Researcher: The target is the bacterial arsenical resistance operon repressor.

Target sequence: MDNTSCIRQQADIKQINRCKERVSELHGSFDYLSNGLELAGNNVRLKILFLIYEEKRLCVCDLSDILGMTISAISQHLRKLKDRKLIETEREAQTIFYSLTKEYEKMLEPFFKILDDNKILETI

Starting minibinder: QDYSAWESKFELFVDWANGKNEEKARNTITEDQMDILEKLMMEVFEEIPDEDPDENAKLTEKQIELFKEKLKEYLAKQ

The two are predicted to dock like this:
């Protein structure tokens, strides 16, 4: 029986160098994706992002009313999302609206489709 | 420009942000004042964040003190 069970006997240098190059090429993409997943991986922030995605933009009062949370609580989540560039603001008249940035809308859209389809997963 | 003229509106805004007196705040604080207070509150959260606020999170004493300072600074520049 050949040695099939354990620690690598010798490195595949060609594979390792190709992988190193691949990770280096994607450096910015790893940062962007990691940042988005970290912030969106919170239940409240995911709901905020989903609501803003569905409605295109919402203000803090709307999010507070919808989610049953204080303005202070919503605003602190919005600050984190804005500081990390998942959302942006637009002032219209006297109201500040929050919307997804284009880059993070593209990242998050597949996950939001999963939410819409979860009804199928629950029928079993 | 004068904090004393804003003091009751500031306190009412804090109540509203903490989940109290929404109707009174909306009827008393003008839209321009609301915009200013919201902007300053966001600056407060930038300097004194709550890492994972629960659904009932309220402004802390330190956040309220900083908020008051920022409002006084804003009004002094007007």
């Amino acid at each position: 029986m050949d040695n099939t069970s354990c620690i690598r006997q010798q490195a595949d240098i060609k594979q390792i160098n190709r992988c190193k190059e691949r990770v280096s090429e994607l450096h910015g993409s790893f940062d962007y994706l990691s940042n988005g997943l970290e912030l969106a991986g919170n239940n409240v922030r995911l709901k905020i992002l989903f609501l803003i995605y569905e409605e295109k933009r919402l203000c803090v009062c709307d999010l507070s009313d919808i989610l049953g949370m204080t303005i202070s609580a919503i605003s602190q989540h919005l600050r984190k999302l804005k500081d990390r560039k998942l959302i942006e603001t637009e002032r219209e008249a006297q109201t500040i609206f929050y919307s997804l940035t284009k880059e993070y809308e593209k990242m998050l859209e597949p996950f939001f489709k999963i939410l819409d389809d979860n009804k199928i997963l629950e029928t079993i | 420009q004068d904090y004393s003229a804003w003091e009751s509106k500031f306190e009412l805004f804090v109540d509203w942000a903490n989940g109290k007196n929404e109707e009174k705040a909306r009827n008393t604080i003008t839209e321009d004042q609301m915009d200013i207070l919201e902007k300053l509150m966001m600056e407060v959260f930038e300097e004194i964040p709550d890492e994972d606020p629960d659904e009932n999170a309220k402004l802390t004493e330190k956040q309220i003190e900083l908020f008051k300072e920022k409002l006084k600074e804003y009004l002094a520049k007007q």

Modeller: All structures and binding outcomes here are computed predictions, not measurements.

Researcher: The first design is E38Q+P49L. The binder's Glu38, in helix 3, grazes the target's Val60 and Ile96, and its loop residue Pro49 grazes Gln76 and Arg79. Does predicted binding match, exceed or fall short of the start?

Modeller: It exceeds it, making this the incumbent. Leu49 packs against the target's Gln76, Arg79 and Lys80, while Gln38 only brushes Val60. Leucine probably reaches the nonpolar stems of those long side chains better than proline, though the mutations aren't separated.

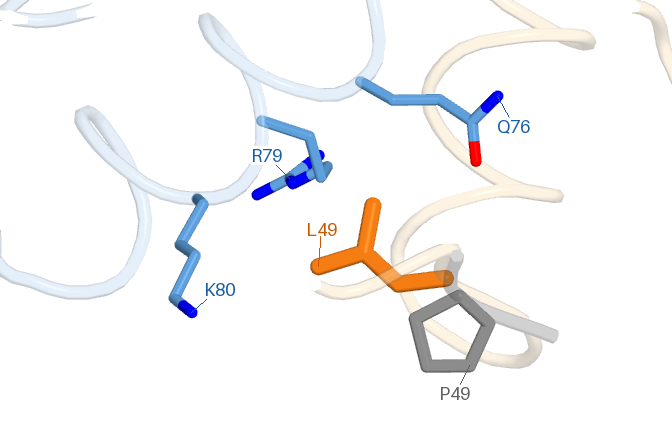
P49L beside the target's Gln76, Arg79 and Lys80, with the old side chain gray, the new one orange and target residues blue. In every panel, a dashed line is a polar contact in that particular model; a bond that most other predictions lack is treated as absent in the text.

Researcher: In helix 1, the binder's Ala17 lies against the target's Ile71 and hydrogen-bonds backbone to backbone with Ser72. Glu46 in helix 3 rests on Arg79, and loop residue Asp54 skims Met69 and Ala73. Does A17W+E46K+D54W impair binding?

Modeller: Yes, severely in the prediction: no reliable complex emerges. Tryptophan may not fit where the backbones meet, and lysine could repel the target's Arg79.

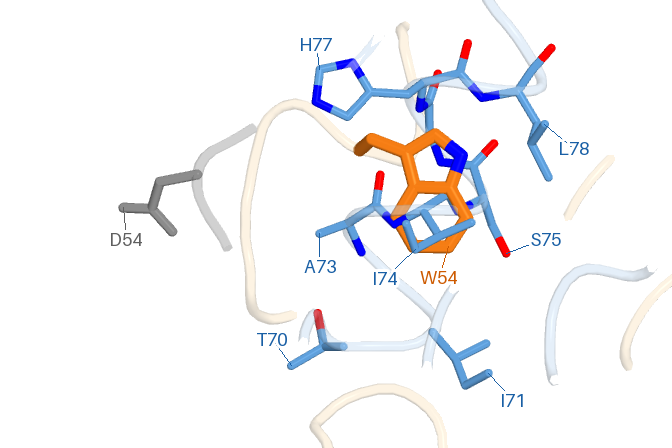
D54W, laid onto the incumbent's pose, near the target's Thr70, Ala73 and His77.

Researcher: Is E31Y+P53D+Q63H favourable? The binder's Glu31 in helix 3 touches the target's Gln94, loop residue Pro53 sits on Ala73 and His77, and Gln63 in helix 4 hydrogen-bonds to Gln76.

Modeller: No, it is predicted to be very unfavourable. Tyr31 keeps its contact, but His63 loses its hydrogen bond. Asp53 gives up proline's packing and bonds to the target's Asn42, which the binder's Asp52 releases. That looks like lost packing with no net polar gain.

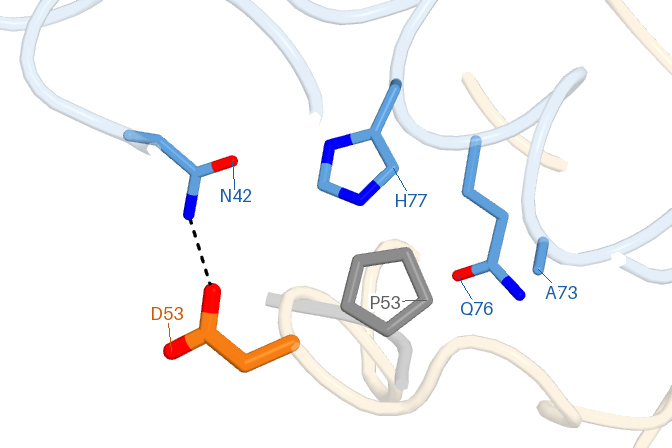
P53D with the target's Asn42, Ala73, Gln76 and His77.

Researcher: The binder's Trp16 in helix 1 covers the target's Cys61 and Ile71, and Phe45 in helix 3 covers Ser75, Gln76 and Arg79. Loop residue Glu55 meets Met69 and Thr70's backbone. Is binding lower or higher after W16I+F45D+E55M?

Modeller: Far lower, as modelled, with no dependable placement. Both aromatic rings are gone, and putting a charge into Phe45's packed site is probably costly.

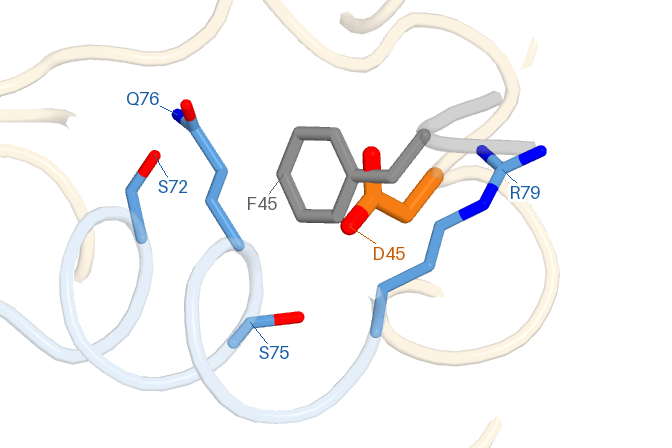
F45D with the target's Ser72, Ser75, Gln76 and Arg79.

Researcher: E31A+P53I revisits the binder's contacts with the target's Gln94 and with Ala73 and His77. How does it compare with the incumbent?

Modeller: Its predicted binding falls short. Ala31 still touches Gln94. Ile53 adds packing on Gln76 but lacks the backbone hydrogen bond to His77, and the binder's Leu49 slips off Gln76 and Arg79. Proline's rigid ring may shape the loop in a way that greasiness cannot replace.

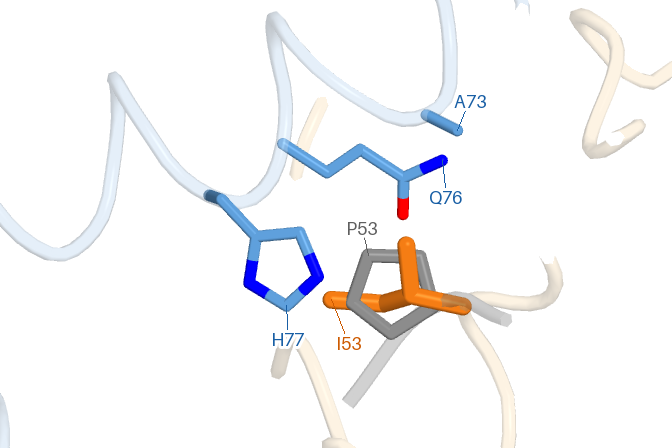
P53I with the target's Ala73, Gln76 and His77.

Researcher: Does W16Y+F45L+L49P weaken binding? It changes the binder's ring on the target's Cys61 and Ile71, the ring on Ser75 to Arg79, and the leucine on Gln76, Arg79 and Lys80.

Modeller: Yes, binding is expected to weaken. Tyr16 keeps only Ile71, Leu45 no longer packs on Arg79 although a backbone hydrogen bond forms, and Pro49 holds only Arg79. Thinner coverage of that target helix is a plausible cause.

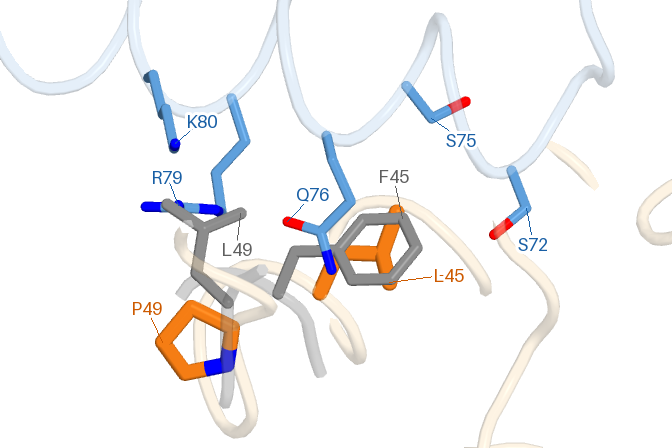
F45L and L49P with the target's Ser72, Ser75, Gln76, Arg79 and Lys80.

Researcher: The binder's Glu46 touches the target's Arg79, loop residue Asp50 makes a backbone hydrogen bond with Gln76, and Pro53 lies on Ala73 and His77. Would E46W+D50E+P53V be favourable?

Modeller: No, predicted binding collapses, leaving no trustworthy contacts to read. Losing both an acid near arginine and the loop's proline may be too much.

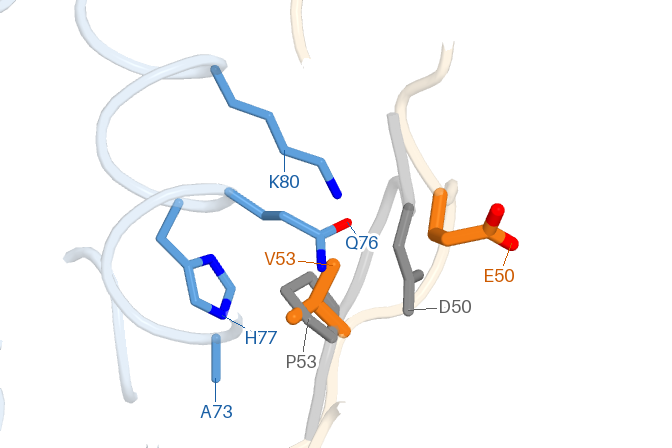
P53V and D50E with the target's Ala73, Gln76, His77 and Lys80.

Researcher: Which way does F45A+E46K+Q63E move binding? The binder's Phe45 and Glu46 share the target's Arg79, and Phe45 and Gln63 share Gln76.

Modeller: Sharply down in the prediction, and the binder finds no convincing position. Alanine cannot fill the ring's space, and lysine again brings positive charge toward arginine; either could contribute.

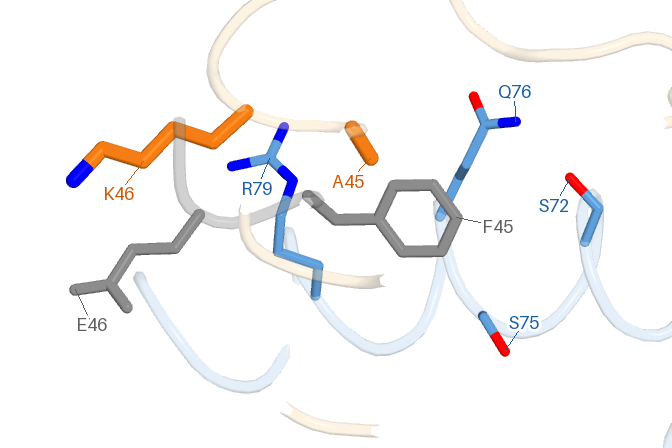
F45A and E46K with the target's Ser72, Ser75, Gln76 and Arg79.

Researcher: The binder's Asp50 and Gln63 both bond to the target's Gln76, while loop residue Lys58 skims Ser72. Does D50G+K58E+Q63T retain the incumbent's binding?

Modeller: It is computed to fall far short. Glu58 still skims Ser72, but both bonds to Gln76 disappear, and the binder's Met42 loses contacts with Ser75 and Arg79. Threonine is probably too short to reach, and glycine may loosen the loop.

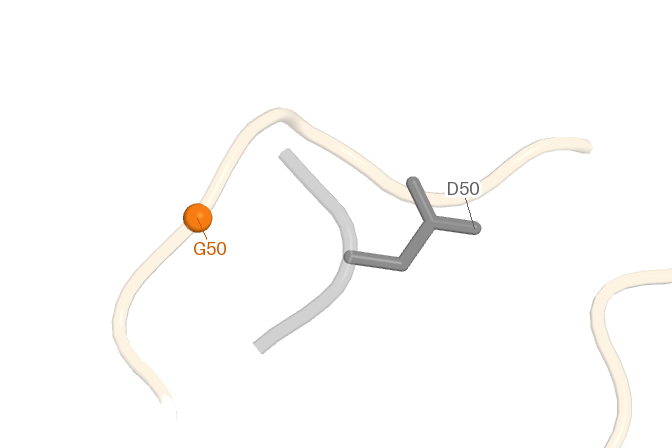
D50G, with the old binder laid onto the new pose and no target residue close enough to draw.

Researcher: In helix 3, the binder's Lys39 presses on the target's Arg91 despite their like charges. Glu46 touches Arg79, and Gln63 bonds to Gln76. Does K39I+E46F+Q63K harm binding?

Modeller: Yes, greatly; the prediction gives no credible complex. Any relief of repulsion at Arg91 is apparently outweighed by changing the partners of Arg79 and Gln76.

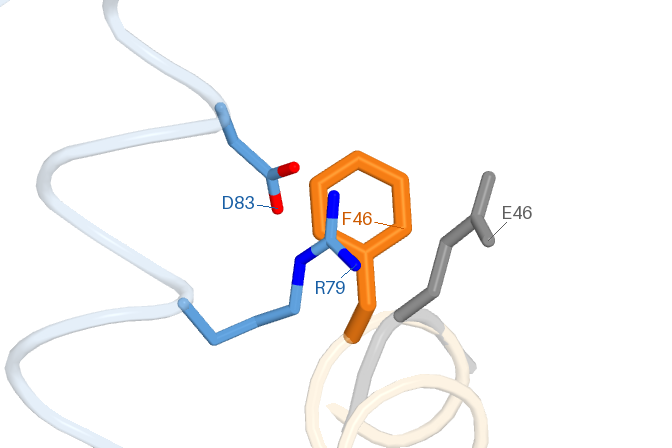
E46F, laid onto the incumbent's pose, near the target's Arg79 and Asp83.

Researcher: Is E31T+K39N+F45S a favourable change? These binder positions in helix 3 face the target's Gln94, Arg91 and the Ser75 to Arg79 stretch, respectively.

Modeller: No, it is strongly unfavourable as modelled, and the docking is uncertain. I suspect Ser45, since a small polar group cannot replace a broad ring, but it isn't tested alone.

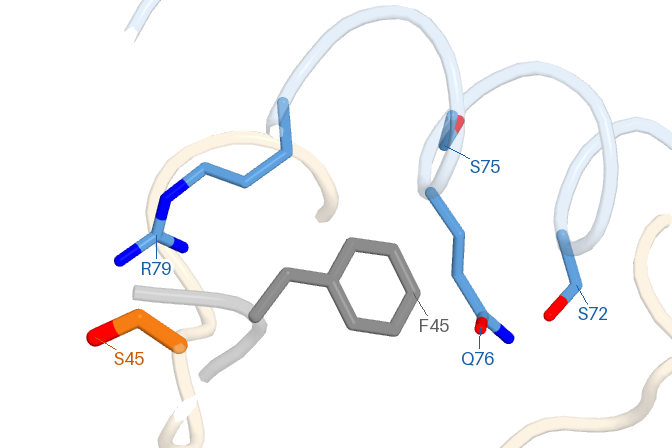
F45S with the target's Ser72, Ser75, Gln76 and Arg79.

Researcher: The binder's Glu31 touches the target's Gln94, Met41 in helix 3 brushes Ile71 and Ser75, and Leu49 covers Gln76, Arg79 and Lys80. Is binding higher or lower with E31K+M41H+L49F?

Modeller: Predicted binding is much lower. Lys31 keeps Gln94 and His41 settles on Ile71, but Phe49 merely grazes Gln76, and the binder's Gln63 loses its bond there. New salt bridges to the target's Arg45 and Arg79 don't compensate. A rigid ring may suit this spot less well than leucine.

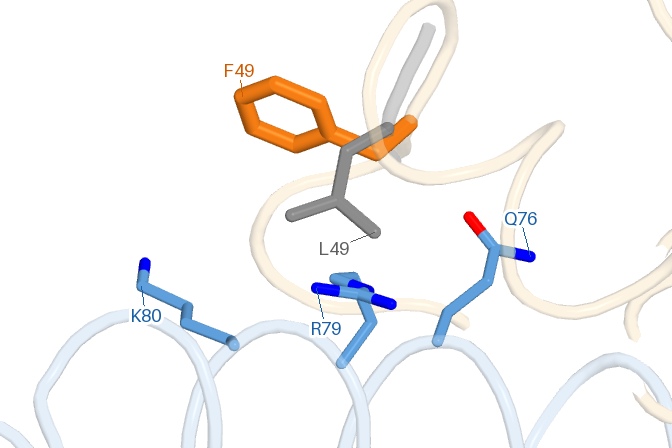
L49F with the target's Gln76, Arg79 and Lys80.

Researcher: The binder's Asn18 in helix 1 skims the target's Thr70 and Ser72, and Met41 skims Ile71 and Ser75. Met42 in helix 3 nestles against Ser75, Leu78 and Arg79. How does N18H+M41I+M42L measure up to the incumbent?

Modeller: It falls far below in predicted binding, without a reliable arrangement. Met42 has the most contact to lose, and branched leucine may not follow the path of flexible methionine.

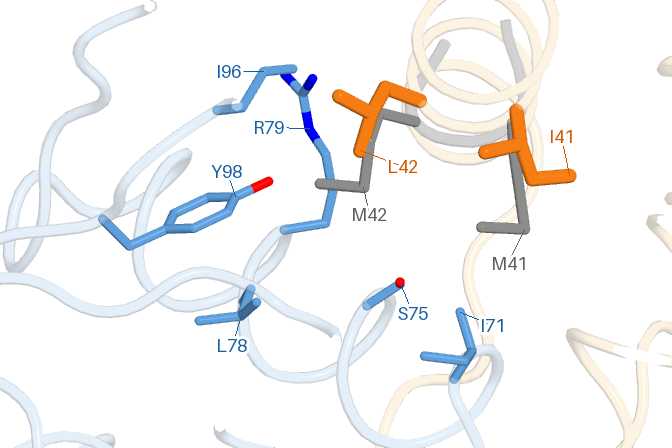
M42L and M41I near the target's Ile71, Ser75, Leu78, Arg79, Ile96 and Tyr98.

Researcher: The binder's Asp35 in helix 3 forms a salt bridge with the target's Arg91. In the loop, Ala57 touches Ala73 and makes a backbone bond with Thr70, while Lys58 skims Ser72. Does D35S+A57Y+K58Q impair binding?

Modeller: No, predicted binding improves, and this becomes the incumbent. Tyr57 keeps alanine's contacts, adding packing on the target's Gln76 and a backbone hydrogen bond with Ser72. Ser35 hydrogen-bonds to Arg91, the binder's Lys39 no longer crowds that arginine, and Gln58 stays peripheral. Tyrosine filling spare room and reduced repulsion could both help.

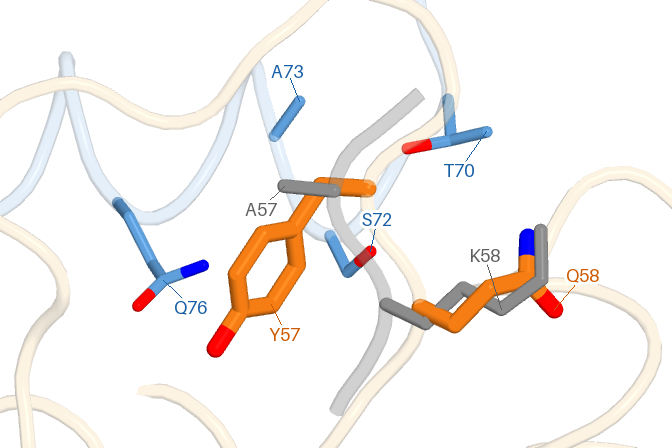
A57Y and K58Q with the target's Thr70, Ser72, Ala73 and Gln76.

Researcher: Is D32E+P53I+E55P beneficial? The binder's Asp32 in helix 3 hydrogen-bonds to the target's Gln94, Pro53 rests on Ala73 and His77, and Glu55 meets Met69 and Thr70.

Modeller: No, it is predicted to be very detrimental. Pro55 preserves its contacts and Ile53 adds Gln76, but Glu32 only touches Gln94. The binder's Phe45 and Leu49 both leave Arg79, and Ser35 loses Arg91. Reshaping the loop may disturb distant contacts.

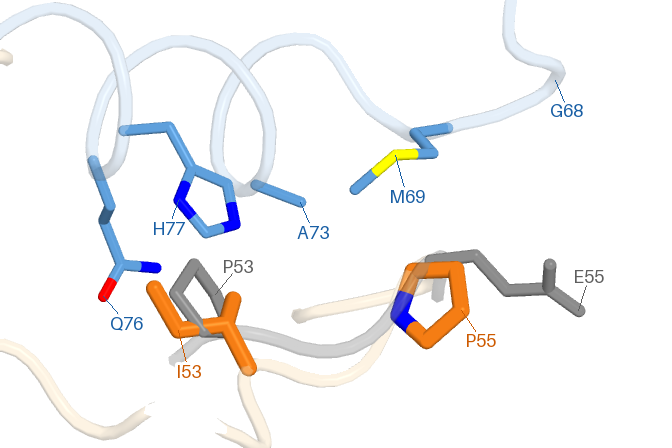
P53I and E55P with the target's Gly68, Met69, Ala73, Gln76 and His77.

Researcher: F45L+P53I+E55P alters the same binder loop contacts, along with the ring spanning the target's Ser72, Ser75, Gln76 and Arg79. Does binding fall or rise?

Modeller: It falls steeply in the prediction, with no settled complex. These loop mutations still allowed docking in the previous design, which hints that Phe45 anchors the binder, although position 32 also differs.

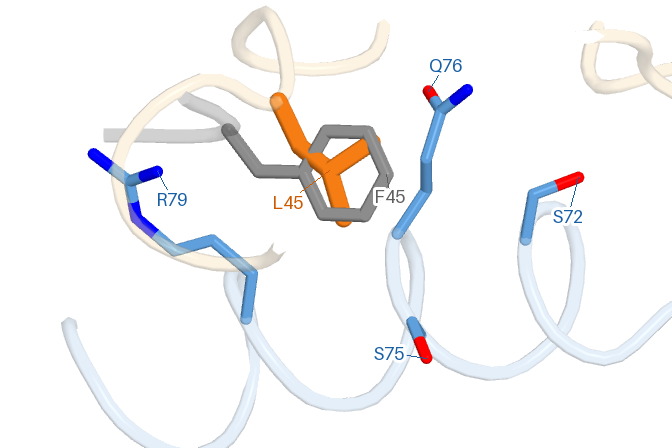
F45L with the target's Ser72, Ser75, Gln76 and Arg79.

Researcher: The binder's Trp16 covers the target's Cys61 and Ile71, Lys39 now has no steady partner, and loop residue Asp52 hydrogen-bonds to Asn42. Does W16Y+K39E+D52N match, exceed or trail the incumbent?

Modeller: It exceeds it in predicted binding and takes over. Glu39 forms a salt bridge with the target's Arg91 and packs on Ile96, while the binder's Gln38 gains a hydrogen bond to Ser75. Asn52 keeps Asn42, and Tyr16 holds only Ile71. Turning a positive charge into a partner for arginine is the likeliest explanation, though it isn't isolated.

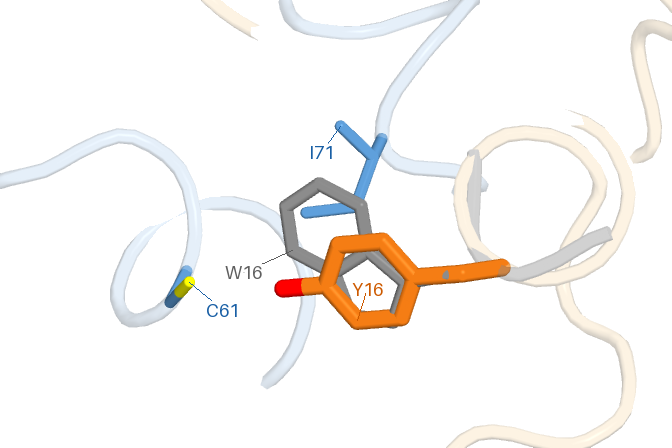
W16Y with the target's Cys61 and Ile71.

Researcher: Y16W+S35D+Q58K restores starting residues. The binder's Tyr16 touches the target's Ile71, Ser35 bonds to Arg91 and touches Gln94, and Gln58 has no steady contact. Is binding impaired?

Modeller: Yes, it is predicted to be. Trp16 regains Cys61, Asp35 bridges to Arg91 and Lys58 skims Ser72. However, the binder's Gln38 loses Ser75, Glu39 loses Ile96 and Met42 loses Leu78. Helix 3 apparently seats less well, perhaps because Asp35 and Glu39 compete for the same arginine.

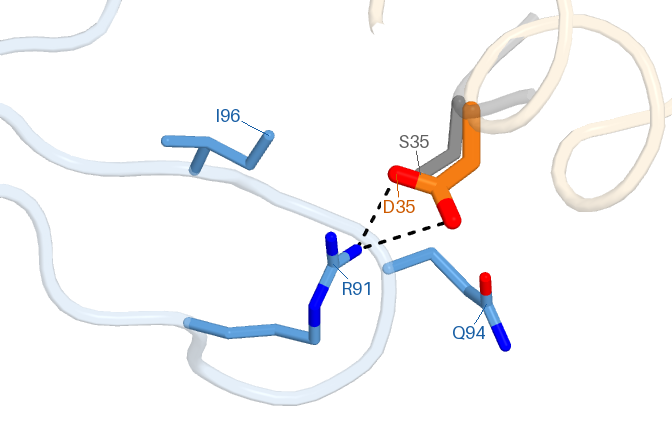
S35D with the target's Arg91, Gln94 and Ile96.

Researcher: The binder's Ala17 pairs backbone to backbone with the target's Ile71 and Ser72, and Phe45 spans Ser72 to Arg79. Is A17R+F45I favourable?

Modeller: No, modelled binding is far poorer and the placement unreliable. Arginine, like tryptophan earlier, may be too large for the close backbone approach, and isoleucine lacks phenylalanine's flat face.

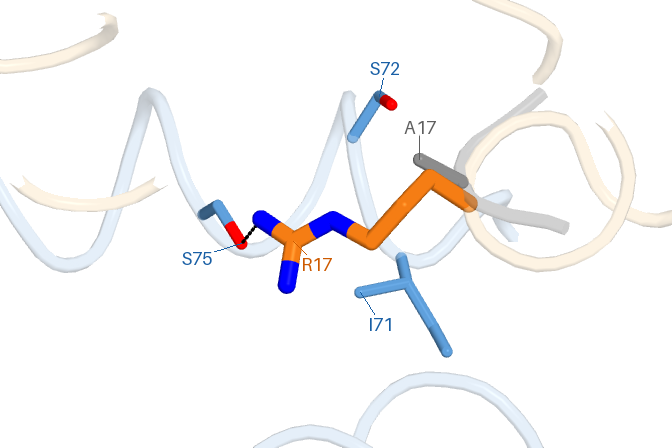
A17R with the target's Ile71, Ser72 and Ser75.

Researcher: Which design is best overall?

Modeller: The one carrying W16Y+D35S+E38Q+K39E+P49L+D52N+A57Y+K58Q. Its interface is confidently modelled, and its predicted binding is far better than the start's.

Final sequence: QDYSAWESKFELFVDYANGKNEEKARNTITEDQMSILQELMMEVFEEILDENPDENYQLTEKQIELFKEKLKEYLAKQ

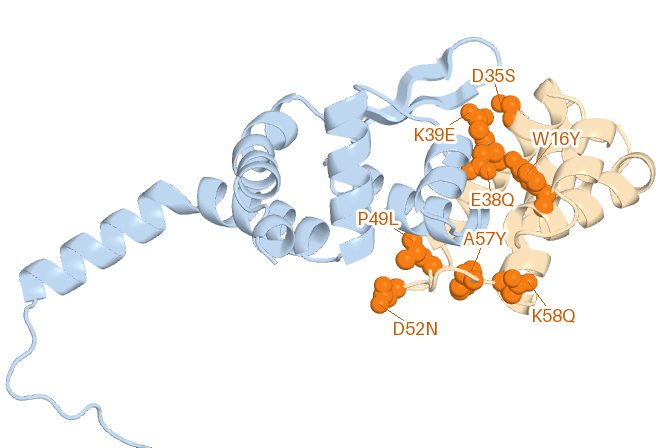
The final complex, with the target pale blue, the binder pale orange and side chains that differ from the start as orange spheres.

Researcher: What does this target want from a binder?

Modeller: The predictions favour close coverage of the target's helix from Ile71 to Lys80. On the binder, that means aromatic Phe45, flexible Met42, aliphatic Leu49 and Tyr57, with small Ala17 allowing backbone pairing, Tyr16 resting on Ile71 and Pro53 against Ala73 and His77. Around this packing, they favour Gln63 bonding to the target's Gln76, Glu46 beside Arg79, and acidic Glu39 with neutral Ser35 at Arg91.

They argue against replacing the binder's Phe45 or Pro53, enlarging Ala17, putting lysine or aromatic rings at position 46, or giving up the hydrogen bonds to the target's Gln76. Extra salt bridges don't rescue designs that lose packing. Because mutations always come in groups, each single-position preference remains an inference.